# A nanobody against pyrimidine/purine nucleoside phosphorylase

Target, the *Halothiobacillus* pyrimidine/purine nucleoside phosphorylase: MAITHNSYFDGAVQSLAFDFGNAGATVGVLAPGDHVFNLKARETMTVVAGKMFVTINDMAEFPAAAGTTFDAPEGCTLRMRCDVDTAYLCEFH

Starting nanobody, numbered sequentially: DVQLVESGGGVVQPGGSLRLSCVASGYDFSTLHMGWYRQAPGKEREKVAHITRLGSTDYADSAKGRFTISRDESKNTVYLQMNSLRPEDTAAYYCRAIAPFKREDYWGQGTLVTVSS

All structures and binding effects here were computed, not measured, and may be mistaken.

## CDR3 beside the target's Lys40

The first mutant, Ile98Trp + Asp105Asn, was expected to be a far weaker binder than the starting design. Both original CDR3 residues lay against the target's Lys40, and Asp105 also formed a salt bridge with it. Asparagine lacks that negative charge and tryptophan needs much more room, so either could have been responsible. The mutant could not be placed reliably on the target.

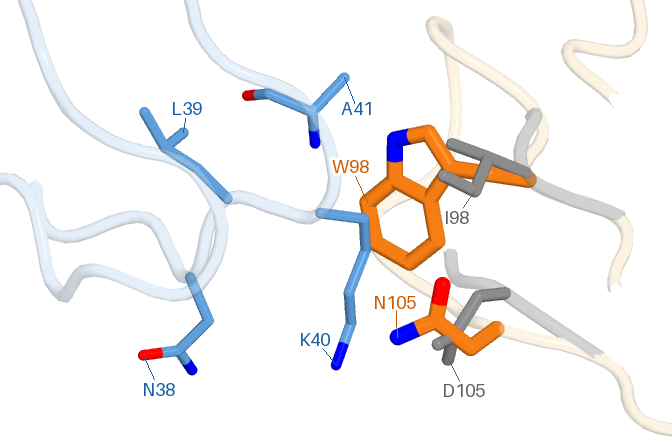
Ile98Trp + Asp105Asn overlaid on the earlier pose near the target's Lys40 and Ala41, with old side chains gray, new ones orange and target residues blue. The close-ups each come from a single predicted structure, whose polar contacts are dashed; the text follows the consensus of the predictions, so the two can differ.

Ile98Leu alone also ranked far worse, with no dependable binding pose. Leucine matches isoleucine in size and hydrophobicity but branches farther from the backbone, which suggests that the fit against the target's Lys40, or the loop's own conformation, depended on shape.

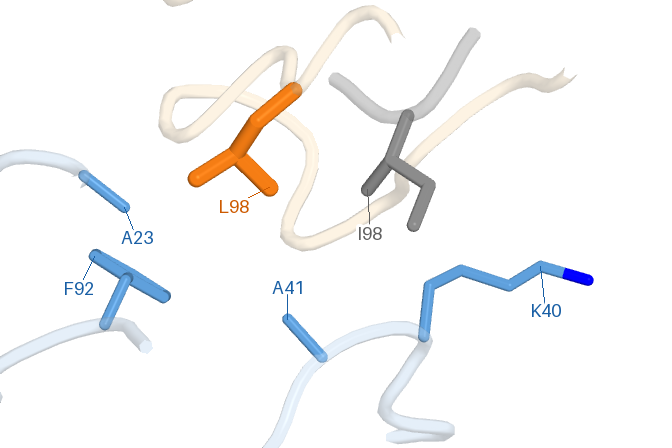
Ile98Leu near the target's Lys40, Ala41 and Phe92.

## CDR3 around the target's Glu43 and Lys40

Arg103Trp was predicted to diminish binding sharply. The binder's Arg103 had rested on the target's Phe37 and paired with the charge of Glu43. The mutant's pose was uncertain, but a rigid double ring may have been unable to satisfy Glu43 in the space available.

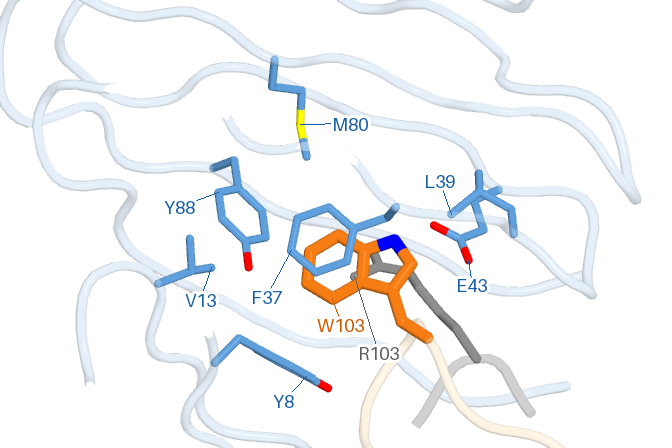
Arg103Trp near the target's Tyr8, Phe37 and Glu43.

His50Tyr + Arg103Glu ranked far below the starting design and yielded no trustworthy complex. His50, in CDR2, had only grazed the target's His93. Turning the partner of the target's Glu43 into another acid probably introduced repulsion, although the two mutations were not separated.

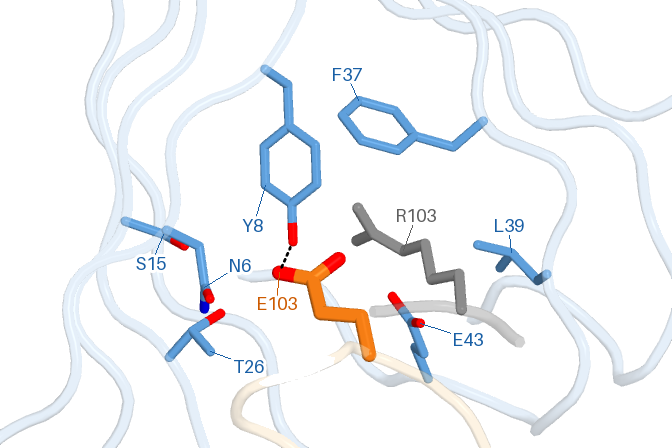
Arg103Glu near the target's Phe37, Leu39 and Glu43.

Asp105Tyr was predicted to be very harmful, leaving the binding mode unresolved. A neutral ring cannot replace the aspartate's salt bridge to the target's Lys40, and that loss was a likely cause.

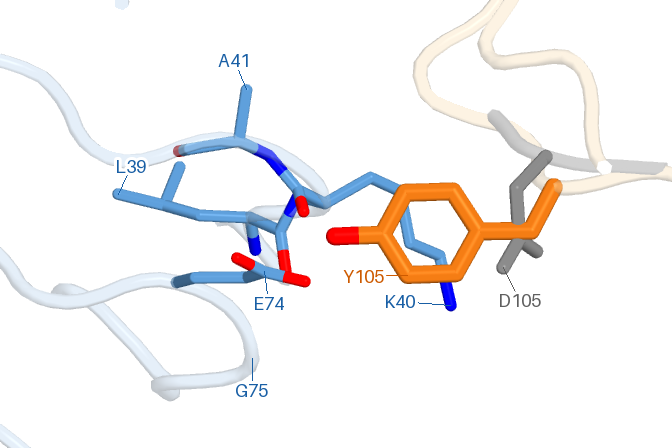
Asp105Tyr overlaid on the earlier pose near the target's Lys40 and Glu74.

With His33Asp + Arg103His, the nanobody was again expected to be a much weaker binder. His33, in CDR1, had brushed the target's Ala23, Ala41 and His93. Histidine at 103 is shorter than arginine and mostly neutral, so it may have served the target's Glu43 poorly. Without a reliable pose, the new acid at 33 remained a suspect too.

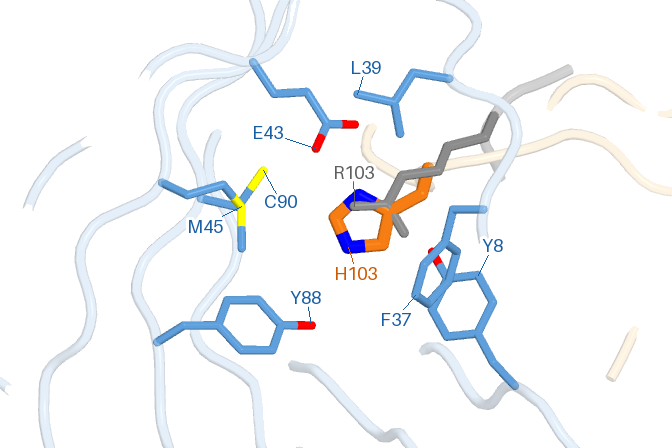
Arg103His near the target's Tyr8, Phe37 and Glu43.

## The tip of CDR3

Phe101Asn ranked far worse. The binder's Phe101 had spread across the target's Met1, Ala17, Gly24, Thr26 and Phe92, with a backbone hydrogen bond to Tyr8. A small polar amide would cover little of this surface, which may explain why no convincing pose emerged.

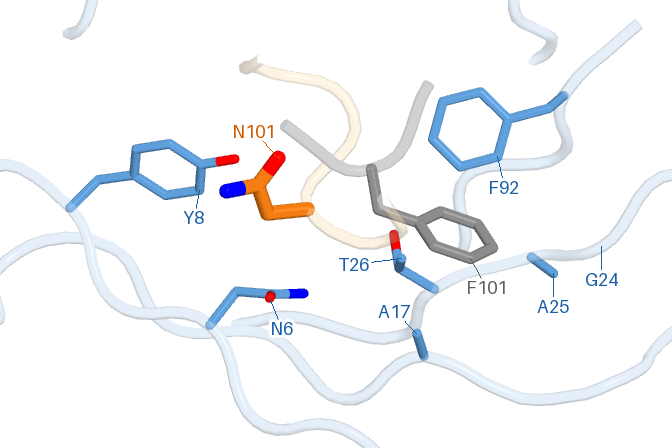
Phe101Asn near the target's Ala17, Thr26 and Phe92.

Phe101Trp + Asp105Gly was predicted to diminish binding greatly, and its placement was unreliable. It enlarged the ring at 101 while removing the salt bridge to the target's Lys40. Since replacing Asp105 alone had already been costly, this said little about tryptophan itself.

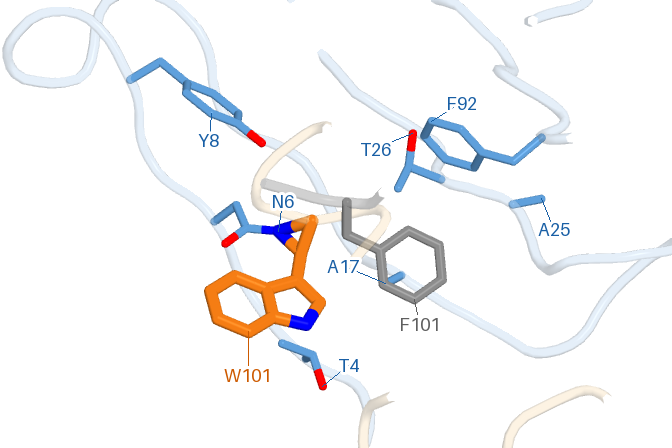
Phe101Trp near the target's Tyr8, Ala17, Thr26 and Phe92.

## CDR3 and its neighbors in CDR2

Asp58Tyr + Arg103Tyr ranked better and became the current lead. Position 58, in CDR2, made no lasting target contact before or after. Tyr103 kept the contact with the target's Phe37, added Tyr8 and Leu39, and lay against Glu43, replacing the salt bridge with a hydrogen bond. Elsewhere, the binder's Thr31 lost the target's Met1, and Phe101 lost Gly24. Tyrosine plausibly suited this site by offering a ring to the nonpolar residues and a hydroxyl to the acid, though neither mutation was tested alone.

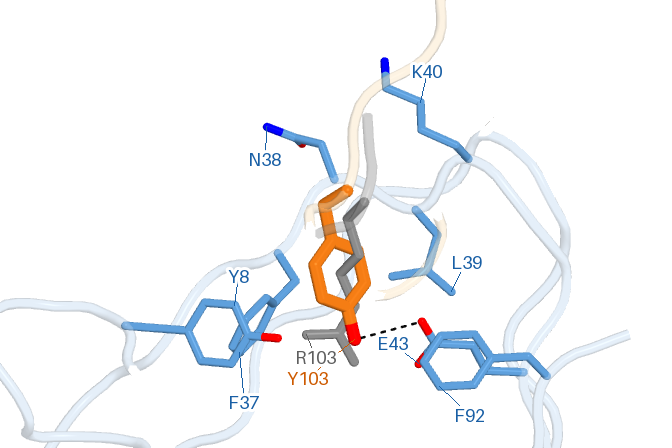
Arg103Tyr near the target's Tyr8, Phe37, Leu39 and Glu43.

On this new background, Ile98Asp was predicted to be very harmful, with no credible pose. An acid might seem a natural partner for the target's Lys40, but lysine also has a long hydrocarbon stem. Together with the leucine result, this suggested that position 98 needed isoleucine's particular nonpolar shape.

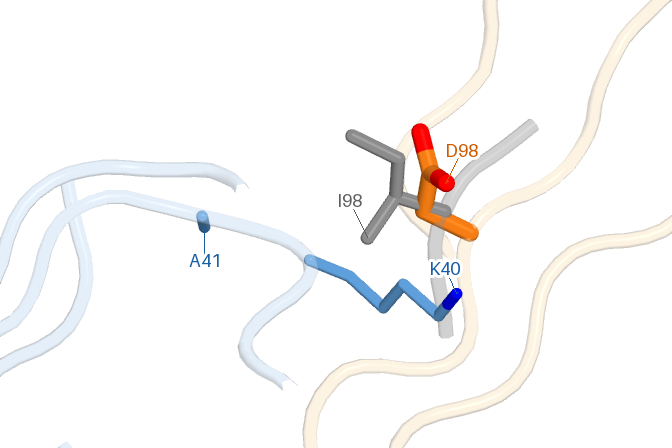
Ile98Asp near the target's Lys40 and Ala41.

Thr52Gly + Phe101Ile ranked far below the current lead and could not be positioned with confidence. In that lead, Thr52 of CDR2 hydrogen-bonded to the backbone of the target's Asn22 and touched Ala23. Glycine removed that side chain, while isoleucine removed the flat ring lying over the target's Ala17, Thr26 and Phe92. Either loss could have mattered.

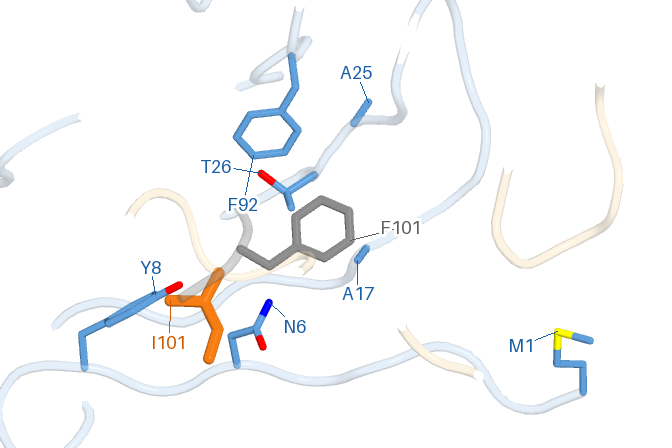
Phe101Ile near the target's Ala17, Thr26 and Phe92.

Tyr103Phe + Asp105Ser was expected to be a far weaker binder. The mutant, whose pose was uncertain, lacked both the hydroxyl that could bond to the target's Glu43 and the charge that paired with Lys40. The hydroxyl's own worth therefore stayed unknown.

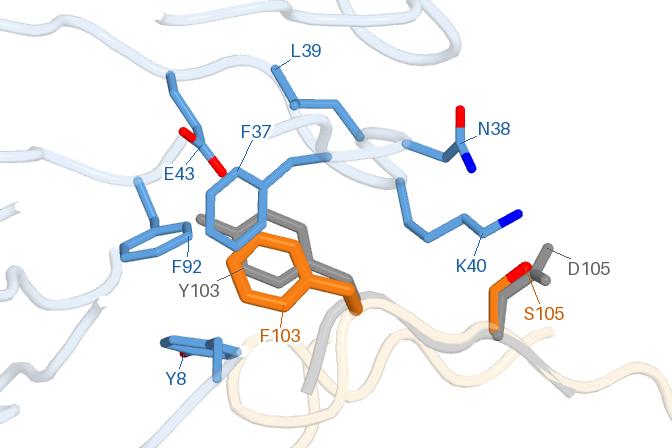
Tyr103Phe + Asp105Ser overlaid on the earlier pose near the target's Phe37, Lys40 and Glu43.

Pro100Leu + Tyr103His likewise ranked far worse and gave no reliable complex. The binder's Pro100 had sat against the target's Phe92, and leucine could have altered that contact or loosened the loop. Histidine at 103 may have been too short to span the target's Tyr8, Phe37, Leu39 and Glu43 as tyrosine did.

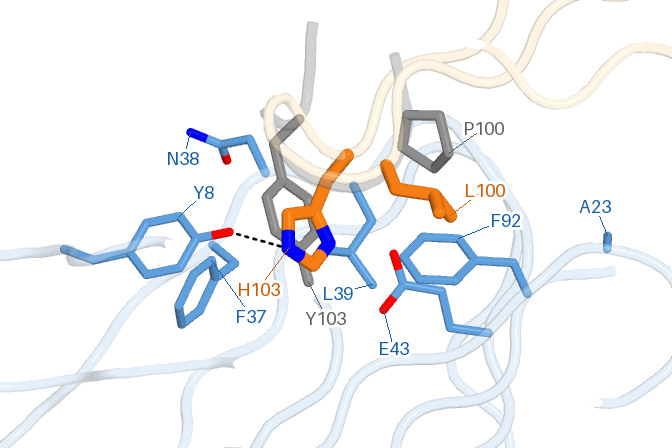
Pro100Leu + Tyr103His near the target's Phe37, Glu43 and Phe92.

## CDR2 and the target's Asn22 loop

Leu54Arg + Arg96Lys was predicted to diminish binding severely. Leu54, in CDR2, had covered the target's Asp19, Asn22 and Ala23, while Arg96, in CDR3, formed a salt bridge with Glu74. Lysine keeps the charge but has less reach and fewer hydrogen-bond donors, and arginine at 54 replaced a compact nonpolar group. The unresolved pose left the cause open.

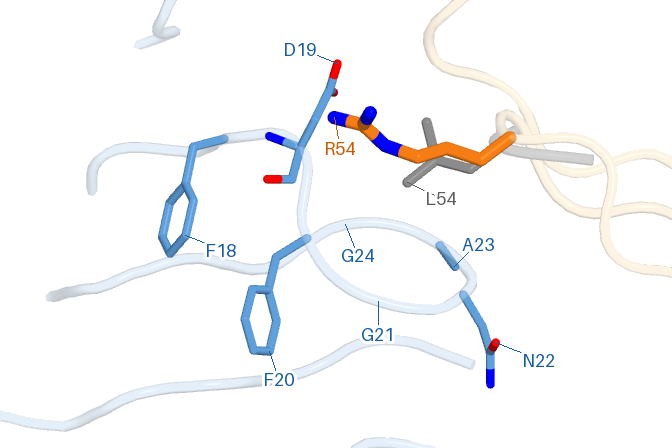
Leu54Arg overlaid on the earlier pose near the target's Asp19, Asn22 and Ala23.

Thr52Phe ranked worse than the current lead. The new ring touched the target's Asn22 and His93, but threonine's hydrogen bond to the Asn22 backbone and its contact with Ala23 were gone. The binder's Leu54 also lost Ala23, although Phe101 regained Gly24. Added bulk apparently did not compensate for a small hydrogen-bonding group close to the loop.

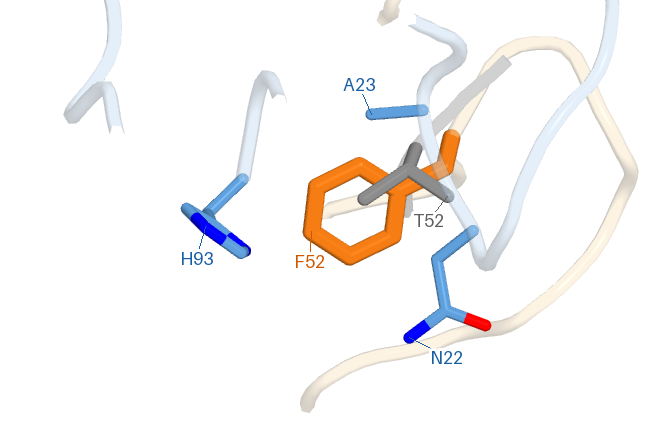
Thr52Phe near the target's Asn22, Ala23 and His93.

## The surface around the target's Ala23 and Phe92

His33Ser + Phe101Tyr was expected to be a stronger binder and took over as the current lead. Ser33 only skimmed the target's Ala23, which His33 had pressed against in the previous lead. Tyr101 retained the backbone hydrogen bond to the target's Tyr8 and the contacts with Ala17, Thr26 and Phe92, but lost Met1. Keeping a six-membered ring probably preserved the fit. The contacts did not explain the gain, and neither mutation could be credited alone.

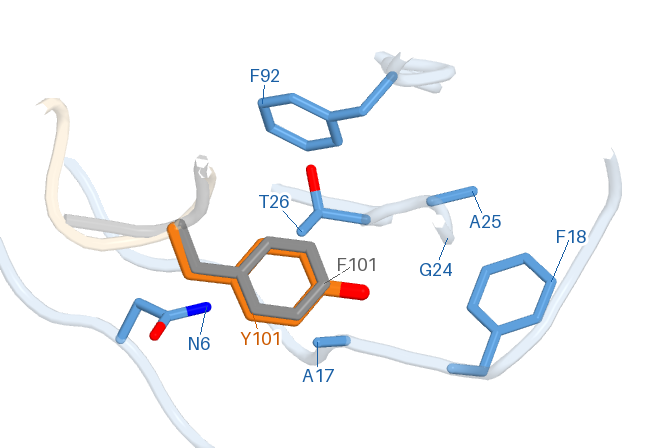
Phe101Tyr near the target's Ala17, Thr26 and Phe92.

Pro100Leu, now by itself, was predicted to boost binding and was carried into the current lead. Leucine kept proline's contact with the target's Phe92 and also reached Ala23, while the binder's Ser56 gained a hydrogen bond to the backbone of the target's Asn22. The longer side chain seemed to fill nonpolar space more fully. This pointed to His103 as the problem in Pro100Leu + Tyr103His, although the background had since changed.

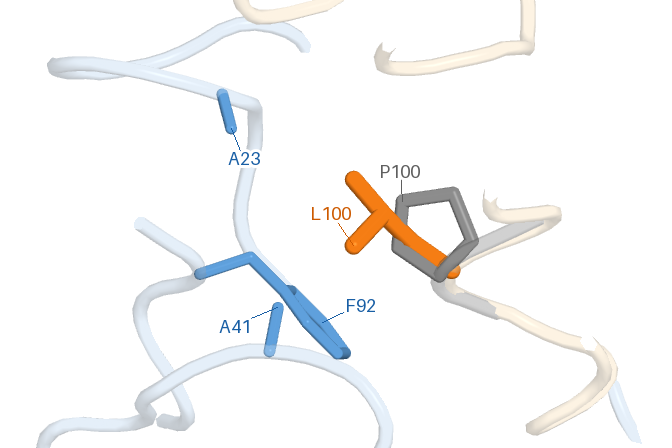
Pro100Leu near the target's Ala23, Ala41 and Phe92.

## The target's acidic residues

Arg96Lys + Tyr103Arg ranked far worse, with no dependable pose. It altered the salt-bridge partner of the target's Glu74 and removed a tyrosine that by now touched Phe92 as well as Tyr8, Phe37, Leu39 and Glu43. Arginine at 103 had been compatible with the starting pose, and both mutants containing Lys96 fared badly, so suspicion fell on the lysine without proof.

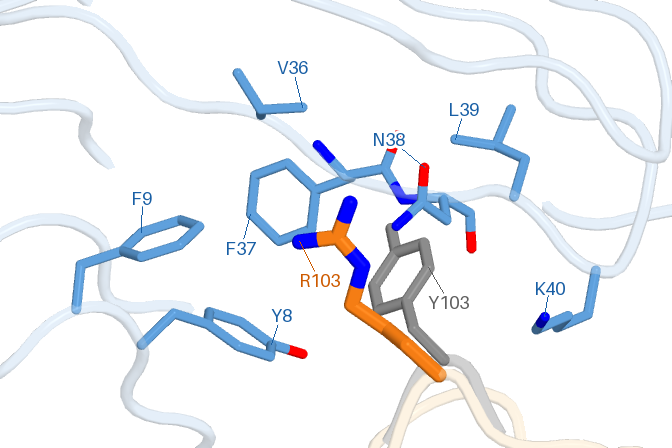
Tyr103Arg overlaid on the earlier pose near the target's Tyr8, Phe37 and Leu39.

Arg53Met was predicted to be harmful. Arg53, in CDR2, had formed a salt bridge with the target's Asp19, touched Ala23 and hydrogen-bonded to its backbone. Methionine made only glancing contact with Ala23 and Gly24, and the binder's Leu100 lost Ala23 too. Length without charge or hydrogen-bond donors seemed insufficient here.

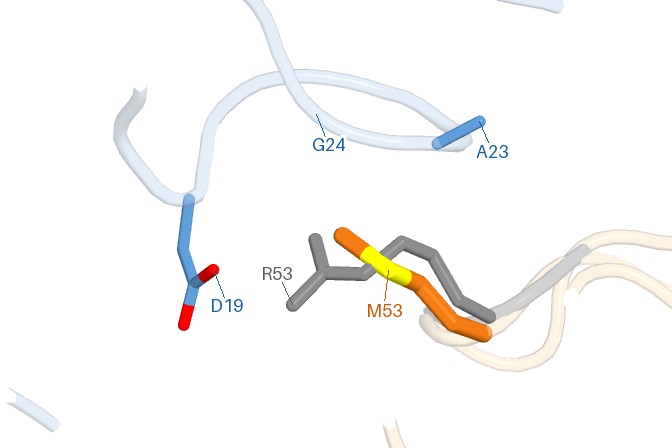
Arg53Met near the target's Asp19, Ala23 and Gly24.

## The assembled interface

The best design carried His33Ser + Asp58Tyr + Pro100Leu + Phe101Tyr + Arg103Tyr. It ranked far better than the starting nanobody, and its interface was predicted with confidence.

Final sequence: DVQLVESGGGVVQPGGSLRLSCVASGYDFSTLSMGWYRQAPGKEREKVAHITRLGSTYYADSAKGRFTISRDESKNTVYLQMNSLRPEDTAAYYCRAIALYKYEDYWGQGTLVTVSS

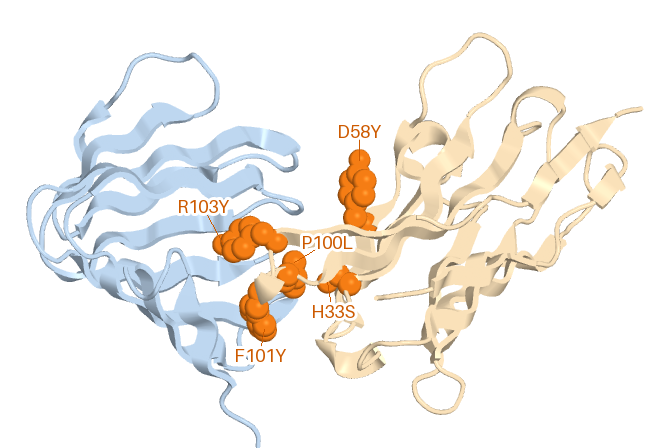
The final complex, with the target pale blue, the binder pale orange and side chains that differ from the start as orange spheres.

## What the predictions favor

The predictions favor a CDR3 that covers the target's nonpolar surface with well-fitted side chains: isoleucine at 98 against Lys40, leucine at 100 between Ala23 and Phe92, and tyrosine or phenylalanine at 101 over Ala17, Thr26 and Phe92. At 103, the best designs had tyrosine, lying among the target's Tyr8, Phe37 and Leu39 and hydrogen-bonding to Glu43.

They also favor complementary charges, with the binder's Arg53 facing the target's Asp19, Asp105 facing Lys40, and Arg96 and framework Lys47 facing Glu74, which also accepted a hydrogen bond from the binder's Tyr37. In CDR2, small hydroxyl-bearing Thr52 and Ser56, alongside nonpolar Leu54, held the target around Asn22 and Ala23. Ser33 and Tyr58 accompanied gains, but their own value was not established.

The clearest things to avoid are leucine or aspartate at 98, asparagine at 101, tryptophan at 103, a bulky ring at 52, and loss of the charge at 53 or 105. Histidine or glutamate at 103 and lysine at 96 also look unfavorable, though they appeared only alongside other mutations.